Student: The target is actin-related protein 2/3 complex subunit 5 from Triparma, possibly just one domain of it.
Target sequence: MSSEEEISAAVNARKGKVAGMLSGDKTSALRVALTDPPVTSKNPDTKAINCNTVGDVITAVGESDIDSVIEKLEMAECDILMKYIYKLLGDTSHSDKSGVMLKWHAKLLKKTGMGSIVRSMTDRKTV
Starting binder, a 63-residue minibinder: SRRLVEEQVVPADEENRRFLSALLGKEPTDKEQRLREGDNELVARPFERDGKPYYEVRAFRND

Predicted complex (target, then binder):
Amino acid sequence: MSSEEEISAAVNARKGKVAGMLSGDKTSALRVALTDPPVTSKNPDTKAINCNTVGDVITAVGESDIDSVIEKLEMAECDILMKYIYKLLGDTSHSDKSGVMLKWHAKLLKKTGMGSIVRSMTDRKTV
Amino acid sequence: SRRLVEEQVVPADEENRRFLSALLGKEPTDKEQRLREGDNELVARPFERDGKPYYEVRAFRND
Repeated sequence: MSSEEEISAAVNARKGKVAGMLSGDKTSALRVALTDPPVTSKNPDTKAINCNTVGDVITAVGESDIDSVIEKLEMAECDILMKYIYKLLGDTSHSDKSGVMLKWHAKLLKKTGMGSIVRSMTDRKTV
Repeated sequence: SRRLVEEQVVPADEENRRFLSALLGKEPTDKEQRLREGDNELVARPFERDGKPYYEVRAFRND
């Protein structure tokens, strides 16, 4: 179990790394953003940083590239991404980006099916 | 034809209510609710056991 300080440090380091990758390979940026999600953190601000990092990547991906990015993800990464999409959709501070989130949701669901949603509800790993 | 892909019973706690609410676009009711997106369907049925609330969630694919 990582301490809260270690989780926060990892989340902030990941944010910085992802920000540097956004001008390049966005698939790799997304995979980094989905790595080691702060599911054990007790600090909602720490969780929000990583959620916003994921949001930054998915809004940076052009609509024509979404299918190609999703195709390259492992199913475990898709399940993590699904959790983030639902968190972002439920967050009123991101309401202006709902259209982008809904596009990702529909395309991701084609790959994962509703099984991803059931798995996300049962594993209790809250992003 | 309609094929069951995943089935679980989960507690109807705040986390799962929020998740289901985001999926449905509204607060879950006390009745069975269905969401269909393309070939995929989710069915969520609220129920109680020993006075505690749960959701029975089933995922289907129509192929």
Structures and binding outcomes here are all computed from predicted interfaces; none has been measured.

The first mutation puts asparagine in place of Phe19, on the binder's helix 1. The model doesn't place the starting binder reliably, so I can't say what Phe19 touches. Does this mutation reduce the binder's predicted affinity for the target?

Tutor: Yes, it is predicted to reduce it, so the start remains the current lead. The mutant has no trustworthy placement either, so contacts can't explain the drop. One possible reason is that asparagine is smaller and polar, and gives up an aromatic ring.

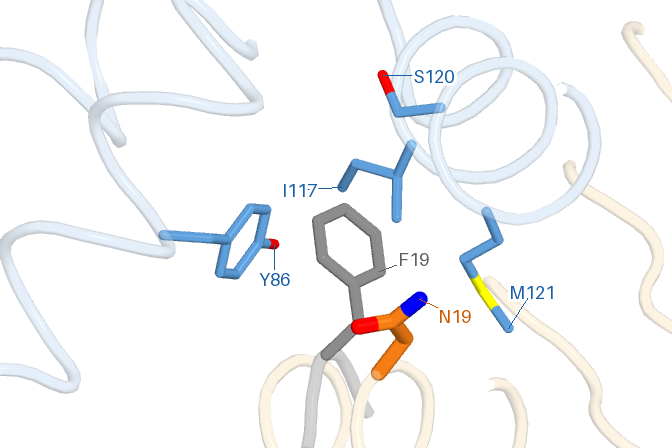
Asparagine in place of Phe19, with the old side chain gray, the new one orange, and target Tyr86, Ile117, Ser120 and Met121 blue. Throughout, dashed lines are the polar contacts of just the one model drawn; the text counts only contacts that most of the models share.

Student: Next, two mutations together: isoleucine in place of Gln8 on strand 1, and lysine in place of Leu35 on strand 2. Contacts at both positions are still uncertain. Is this double mutant predicted to strengthen or weaken binding?

Tutor: Predicted to weaken it, and the current lead stays. The new side chains have no dependable contacts. Lysine puts a charge where a nonpolar side chain was, which may hurt, but the pair can't be separated.

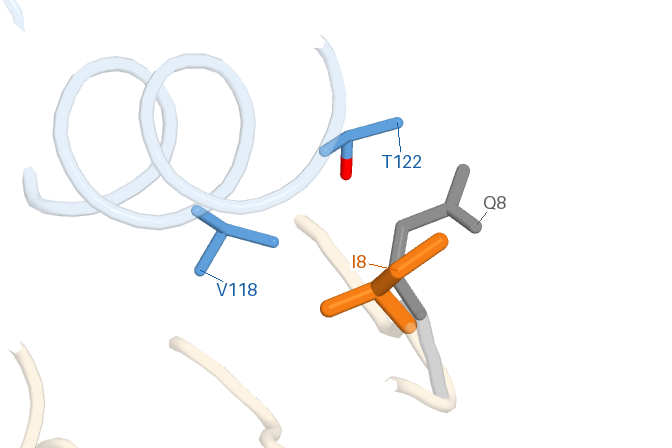
Isoleucine in place of Gln8, near target Val118 and Thr122.

Student: Now methionine in place of Asn40, on strand 3, where the lead's contacts are again unknown. Real talk, is that bad news for predicted binding?

Tutor: Yes, predicted binding suffers, and the lead is unchanged. There is no reliable pose to read. Methionine removes the polar group that asparagine offers, so perhaps this position prefers polarity.

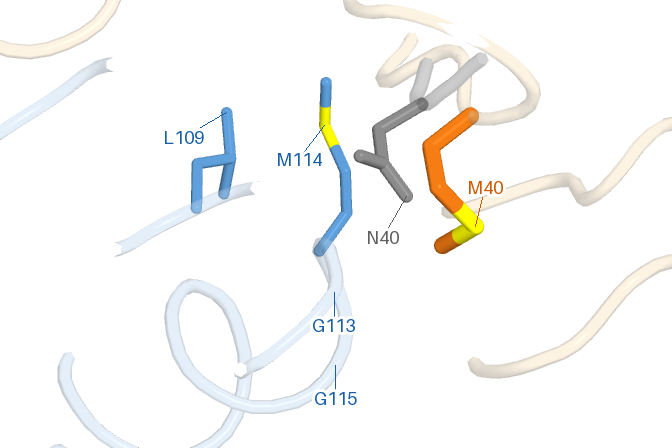
Methionine in place of Asn40, near target Leu109, Gly113, Met114 and Gly115.

Student: Could asparagine in place of Val10, on strand 1, weaken the predicted interaction? Val10's partners in the lead aren't known either.

Tutor: Yes, it likely weakens it, so valine stays. The mutant's contacts are just as unclear. The likely problem is a polar side chain replacing a nonpolar one.

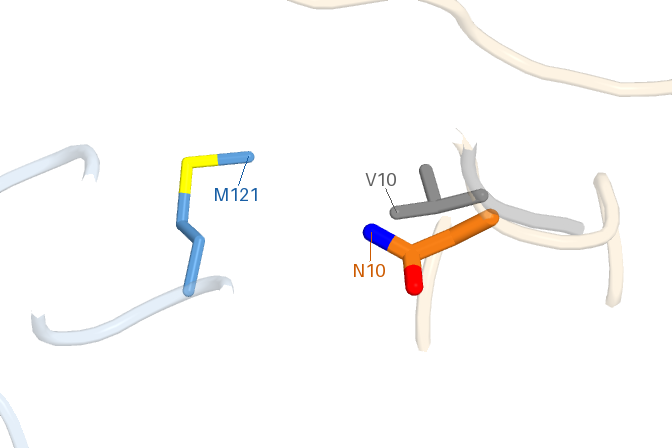
Asparagine in place of Val10, near target Met121, with the old binder laid onto the new pose.

Student: What if Val10 becomes serine instead, with tryptophan in place of Arg61 on strand 4? Neither old residue has an established contact. What is the net effect on predicted binding when the current lead takes both?

Tutor: A net loss, and the lead holds. Serine is smaller and more polar than valine, which may contribute, but nothing here shows how much of the loss belongs to Trp61. The contacts remain unresolved.

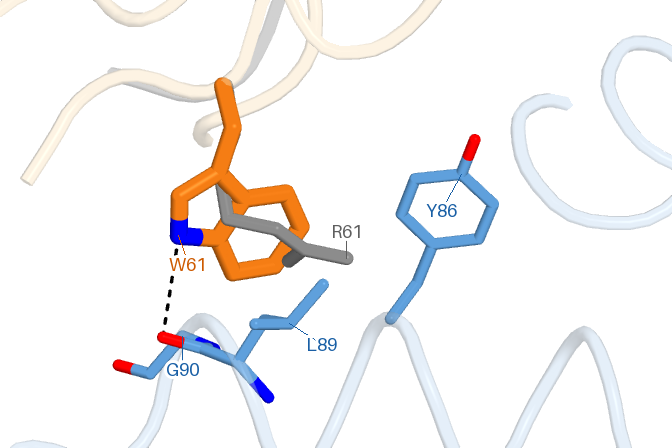
Tryptophan in place of Arg61, near target Tyr86, Leu89 and Gly90, with the old binder laid onto the new pose.

Student: Another pair: leucine in place of Glu15 on helix 1, and lysine in place of Glu37 on strand 2. The old contacts are uncertain at both. Does this double mutation reduce predicted affinity?

Tutor: Yes, it is predicted to reduce it, and neither change is kept. With no firm pose, the contacts don't say why. Both mutations remove a negative charge, and Lys37 reverses it, but the two effects can't be told apart.

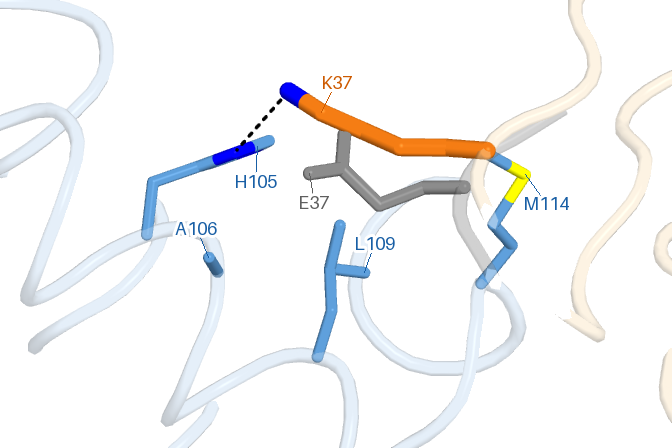
Lysine in place of Glu37, near target His105, Ala106, Leu109 and Met114.

Student: Then take position 37 alone, with methionine in place of Glu37. Its partners in the lead are still unknown. Is this mutant predicted to strengthen or weaken binding?

Tutor: Predicted to weaken it, so Glu37 stays. This time the loss belongs to position 37. Methionine carries no charge, so the glutamate's negative charge may be useful, though no reliable contact confirms it yet.

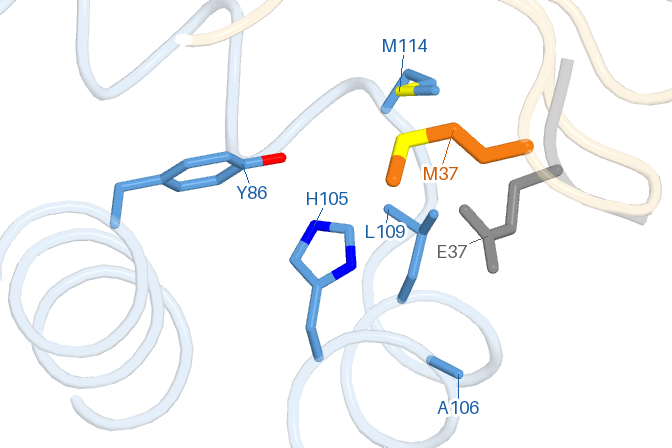
Methionine in place of Glu37, near target Tyr86, His105, Ala106, Leu109 and Met114.

Student: Back to helix 1, with glutamine in place of Glu15 and tyrosine in place of Phe19. The old contacts are unresolved at both. Real talk, is this pair bad news for predicted binding?

Tutor: No, good news: predicted binding rises by a large margin, and this double mutant becomes the current lead. It also has a confident pose. Gln15's side chain hydrogen-bonds to the backbone of target Tyr86 and lies against Tyr86 and Gly90. Tyr19 packs among Tyr86, Leu89, His105, Ile117 and Met121 and hydrogen-bonds to His105. Tyrosine can offer both a ring and a polar group, which may suit this mixed surface, but the credit is shared for now.

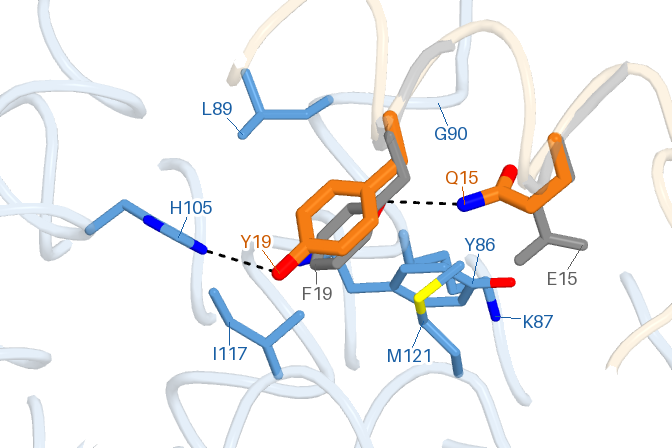
Glutamine in place of Glu15 and tyrosine in place of Phe19, near target Tyr86, Leu89, Gly90, His105, Ile117 and Met121, with the old binder laid onto the new pose.

Student: Further along helix 1, Leu23 packs against target His105 and Ile117. Could glutamine in place of Leu23 weaken the predicted interaction?

Tutor: Yes, it likely weakens it, and severely, so Leu23 stays. Gln23 hydrogen-bonds to Tyr86 and touches Tyr86 and Ile117, but leaves His105. Elsewhere, Gln15 swaps its Tyr86 and Gly90 contacts for hydrogen bonds to Arg124 and Thr126, and binder Asp13 forms a salt bridge with Arg124. New polar contacts don't rescue the mutant, perhaps because this spot favors a nonpolar side chain.

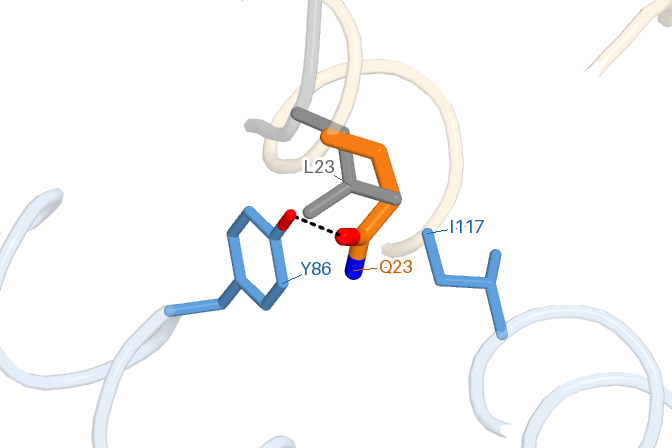
Glutamine in place of Leu23, near target Tyr86 and Ile117, with the old binder laid onto the new pose.

Student: On strand 3, Asn40 now rests against target Met114. What is the net effect on predicted binding when the current lead takes glutamate in place of Asn40?

Tutor: A clear net gain, so Glu40 is carried forward in the new current lead. Its side chain contacts Gly113 and Met114 and hydrogen-bonds to Met114's backbone. Binder Leu42 loses its contact with Met114, evidently an affordable cost. The added hydrogen bond is a plausible reason for the gain.

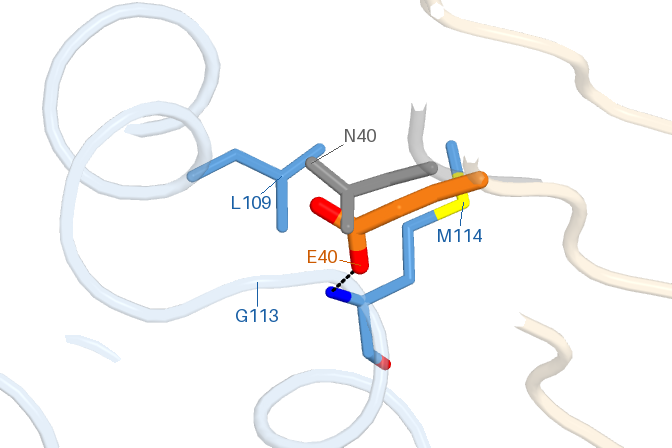
Glutamate in place of Asn40, near target Leu109, Gly113 and Met114.

Student: What about returning position 15 to its original residue, glutamate in place of Gln15? Gln15 hydrogen-bonds to Tyr86's backbone and packs against Tyr86 and Gly90. Does the mutation reduce predicted affinity?

Tutor: Yes, it is predicted to reduce it greatly, so Gln15 stays. Glu15 still touches Tyr86 and gains a salt bridge with Arg124, but its side chain loses the hydrogen bond to Tyr86's backbone, and the Gly90 contact goes too. Nearby, Arg18 loses Thr92 and Leu20 loses Met121. Glutamate's negative charge may fit poorly here. This single change also shows that Gln15 matters in its own right.

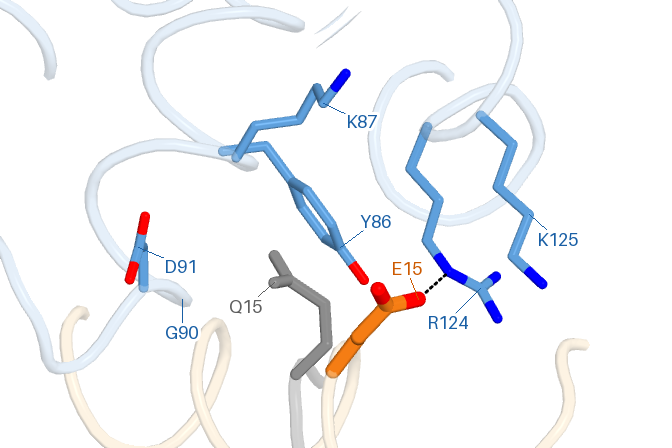
Glutamate in place of Gln15, near target Tyr86, Lys87, Gly90, Asp91, Arg124 and Lys125.

Student: Suppose the same Glu15 comes with arginine in place of its neighbor Asn16, which hydrogen-bonds to Tyr86 and packs on Tyr86 and Met121. Is that double mutant predicted to strengthen or weaken binding?

Tutor: Neither; predicted binding stays about the same, and the lead is kept. Glu15 hydrogen-bonds to Tyr86 and touches Tyr86 and Gly90. Arg16 keeps Asn16's packing and hydrogen-bonds to the backbone of Met121 and Thr122. Arginine's positive charge may offset the glutamate's negative one.

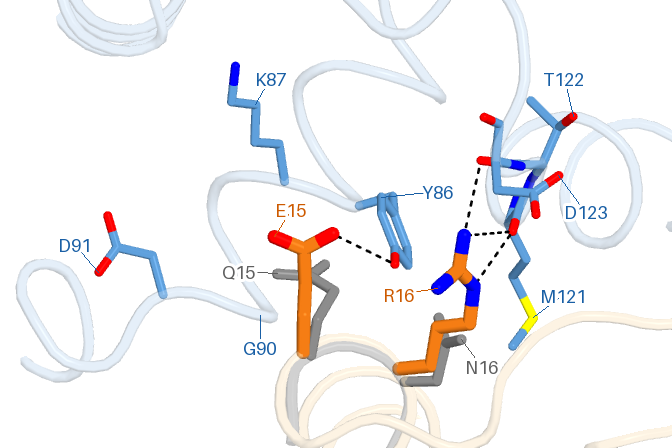
Glutamate in place of Gln15 and arginine in place of Asn16, near target Tyr86, Gly90, Met121, Thr122 and Asp123.

Student: Next, serine in place of Glu6 on strand 1, with histidine in place of Tyr19. Glu6 forms a salt bridge with target Arg119 and packs on Gly115, Val118 and Arg119. Tyr19 still has its five packing partners and its hydrogen bond to His105. Real talk, is this pair bad news for predicted binding?

Tutor: Yes, predicted binding suffers badly, and both old residues stay. The confident pose disappears, so there are no new contacts to interpret. Serine can't replace glutamate's charge, and histidine has a smaller ring than tyrosine; either could matter, and the pair doesn't reveal which.

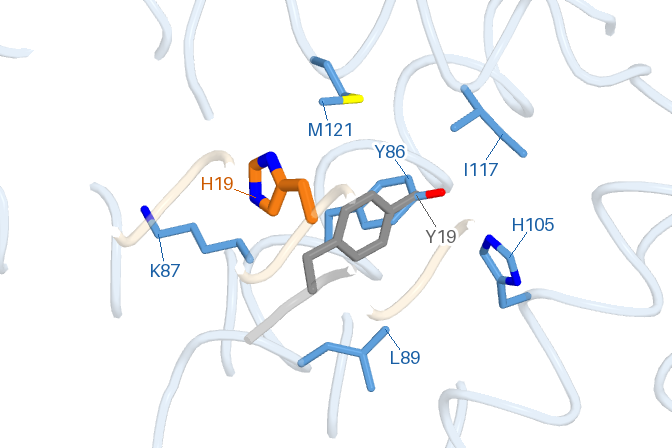
Histidine in place of Tyr19, near target Tyr86, Leu89, His105, Ile117 and Met121.

Student: Could arginine in place of Asn16, this time alone, weaken the predicted interaction? Asn16 still bonds to Tyr86 and packs on Tyr86 and Met121.

Tutor: Unlikely; it should stay similar, and the lead doesn't change. Arg16 keeps the packing, gives up the Tyr86 hydrogen bond, and gains one to Met121's backbone plus a salt bridge with Asp123. The gains and the loss may roughly cancel.

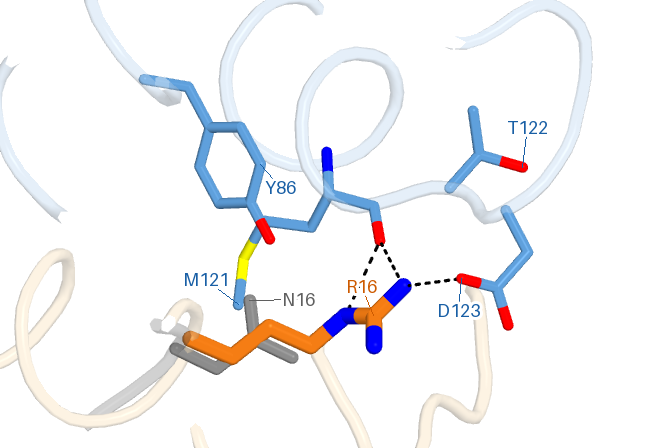
Arginine in place of Asn16, near target Tyr86, Met121, Thr122 and Asp123.

Student: Leu23 still packs on His105 and Ile117. What is the net effect on predicted binding of isoleucine in its place?

Tutor: No net effect to speak of, and leucine is retained. Ile23 touches the same two target residues. The side chains are alike in size and both nonpolar, which probably explains the tie.

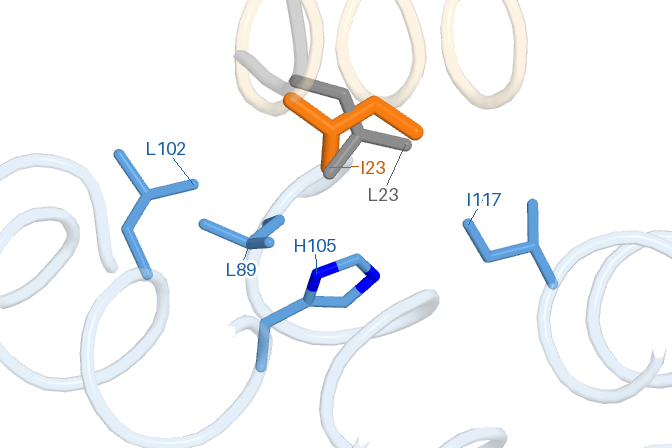
Isoleucine in place of Leu23, near target Leu89, Leu102, His105 and Ile117.

Student: Pro53, on strand 4, has no steady contact with the target. Does threonine in its place reduce predicted affinity?

Tutor: No, it is predicted to leave it about as it is, and the lead stands. Thr53 has no steady target contact either, so the position probably has little direct say in binding.

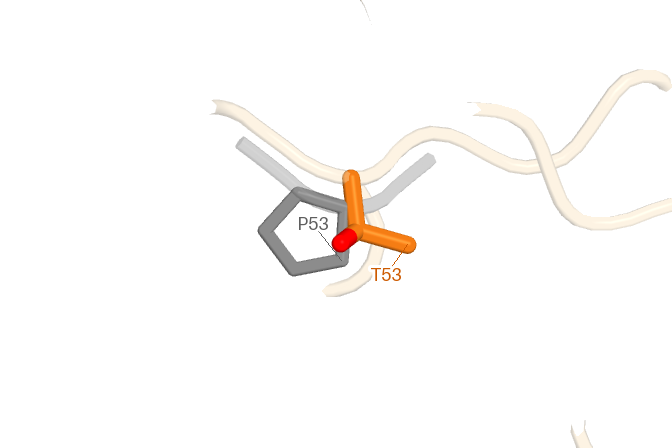
Threonine in place of Pro53, with no target residue close enough to be drawn.

Student: Now lysine in place of Leu23, together with serine in place of Glu40. Leu23 packs on His105 and Ile117; Glu40 touches Gly113 and Met114 and bonds to Met114's backbone. Is this double mutant predicted to strengthen or weaken binding?

Tutor: Predicted to weaken it, by a large margin, so neither mutation is kept. The binder settles in a different pose, where Lys23 and Ser40 both lack steady target contacts. A charge replacing a nonpolar side chain may be part of the trouble, but the shares can't be divided.

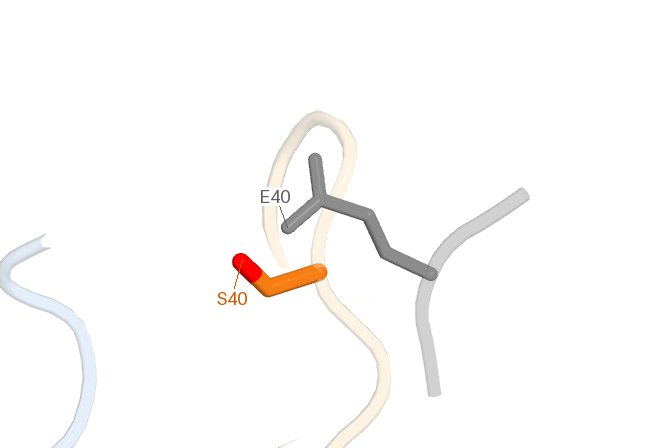
Serine in place of Glu40, with the old binder laid onto the new pose and no target residue close enough to be drawn.

Student: So which design comes out best?

Tutor: The one carrying Gln15, Tyr19 and Glu40, predicted to bind far better than the start.
Final binder: SRRLVEEQVVPADEQNRRYLSALLGKEPTDKEQRLREGDEELVARPFERDGKPYYEVRAFRND

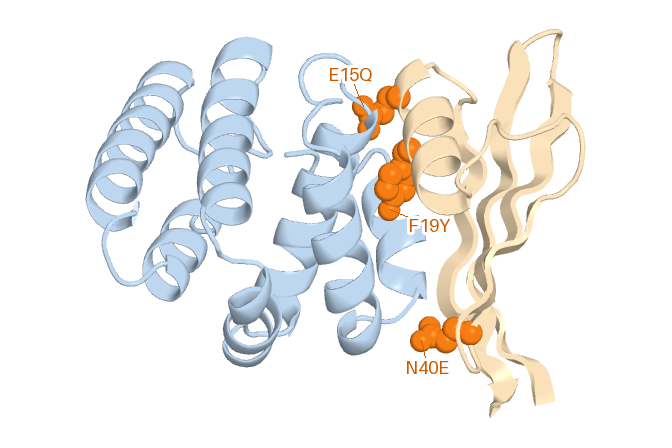
The whole final complex, with the target pale blue, the binder pale orange, and the side chains that differ from the start as orange spheres.

Student: What does this target want from a binder?

Tutor: The predictions favor a helix 1 that mixes nonpolar and polar side chains. Position 23 wants a nonpolar one, leucine or isoleucine, against His105 and Ile117; glutamine there costs a lot. Position 15 favors neutral glutamine at Tyr86 and Gly90, and glutamate looks tolerable only beside Arg16. Position 16 accepts asparagine or arginine. Position 19 seems to want a large aromatic side chain, with tyrosine the best seen, though its own share of the gain was never isolated.

On the strands, position 40 favors glutamate, which reaches Met114's backbone; methionine did worse than asparagine there. Position 10 favors nonpolar valine, which packs on Met121 in the final model. Glu37 is worth keeping, as it pairs with target Lys110 there. Glu6 probably helps through Arg119, but its loss was only tested alongside His19.

So avoid polar side chains at 10 and 23, and don't trade away the glutamate at 37. Position 53 looks free to vary, while 8, 35 and 61 remain open, since each changed only alongside another residue.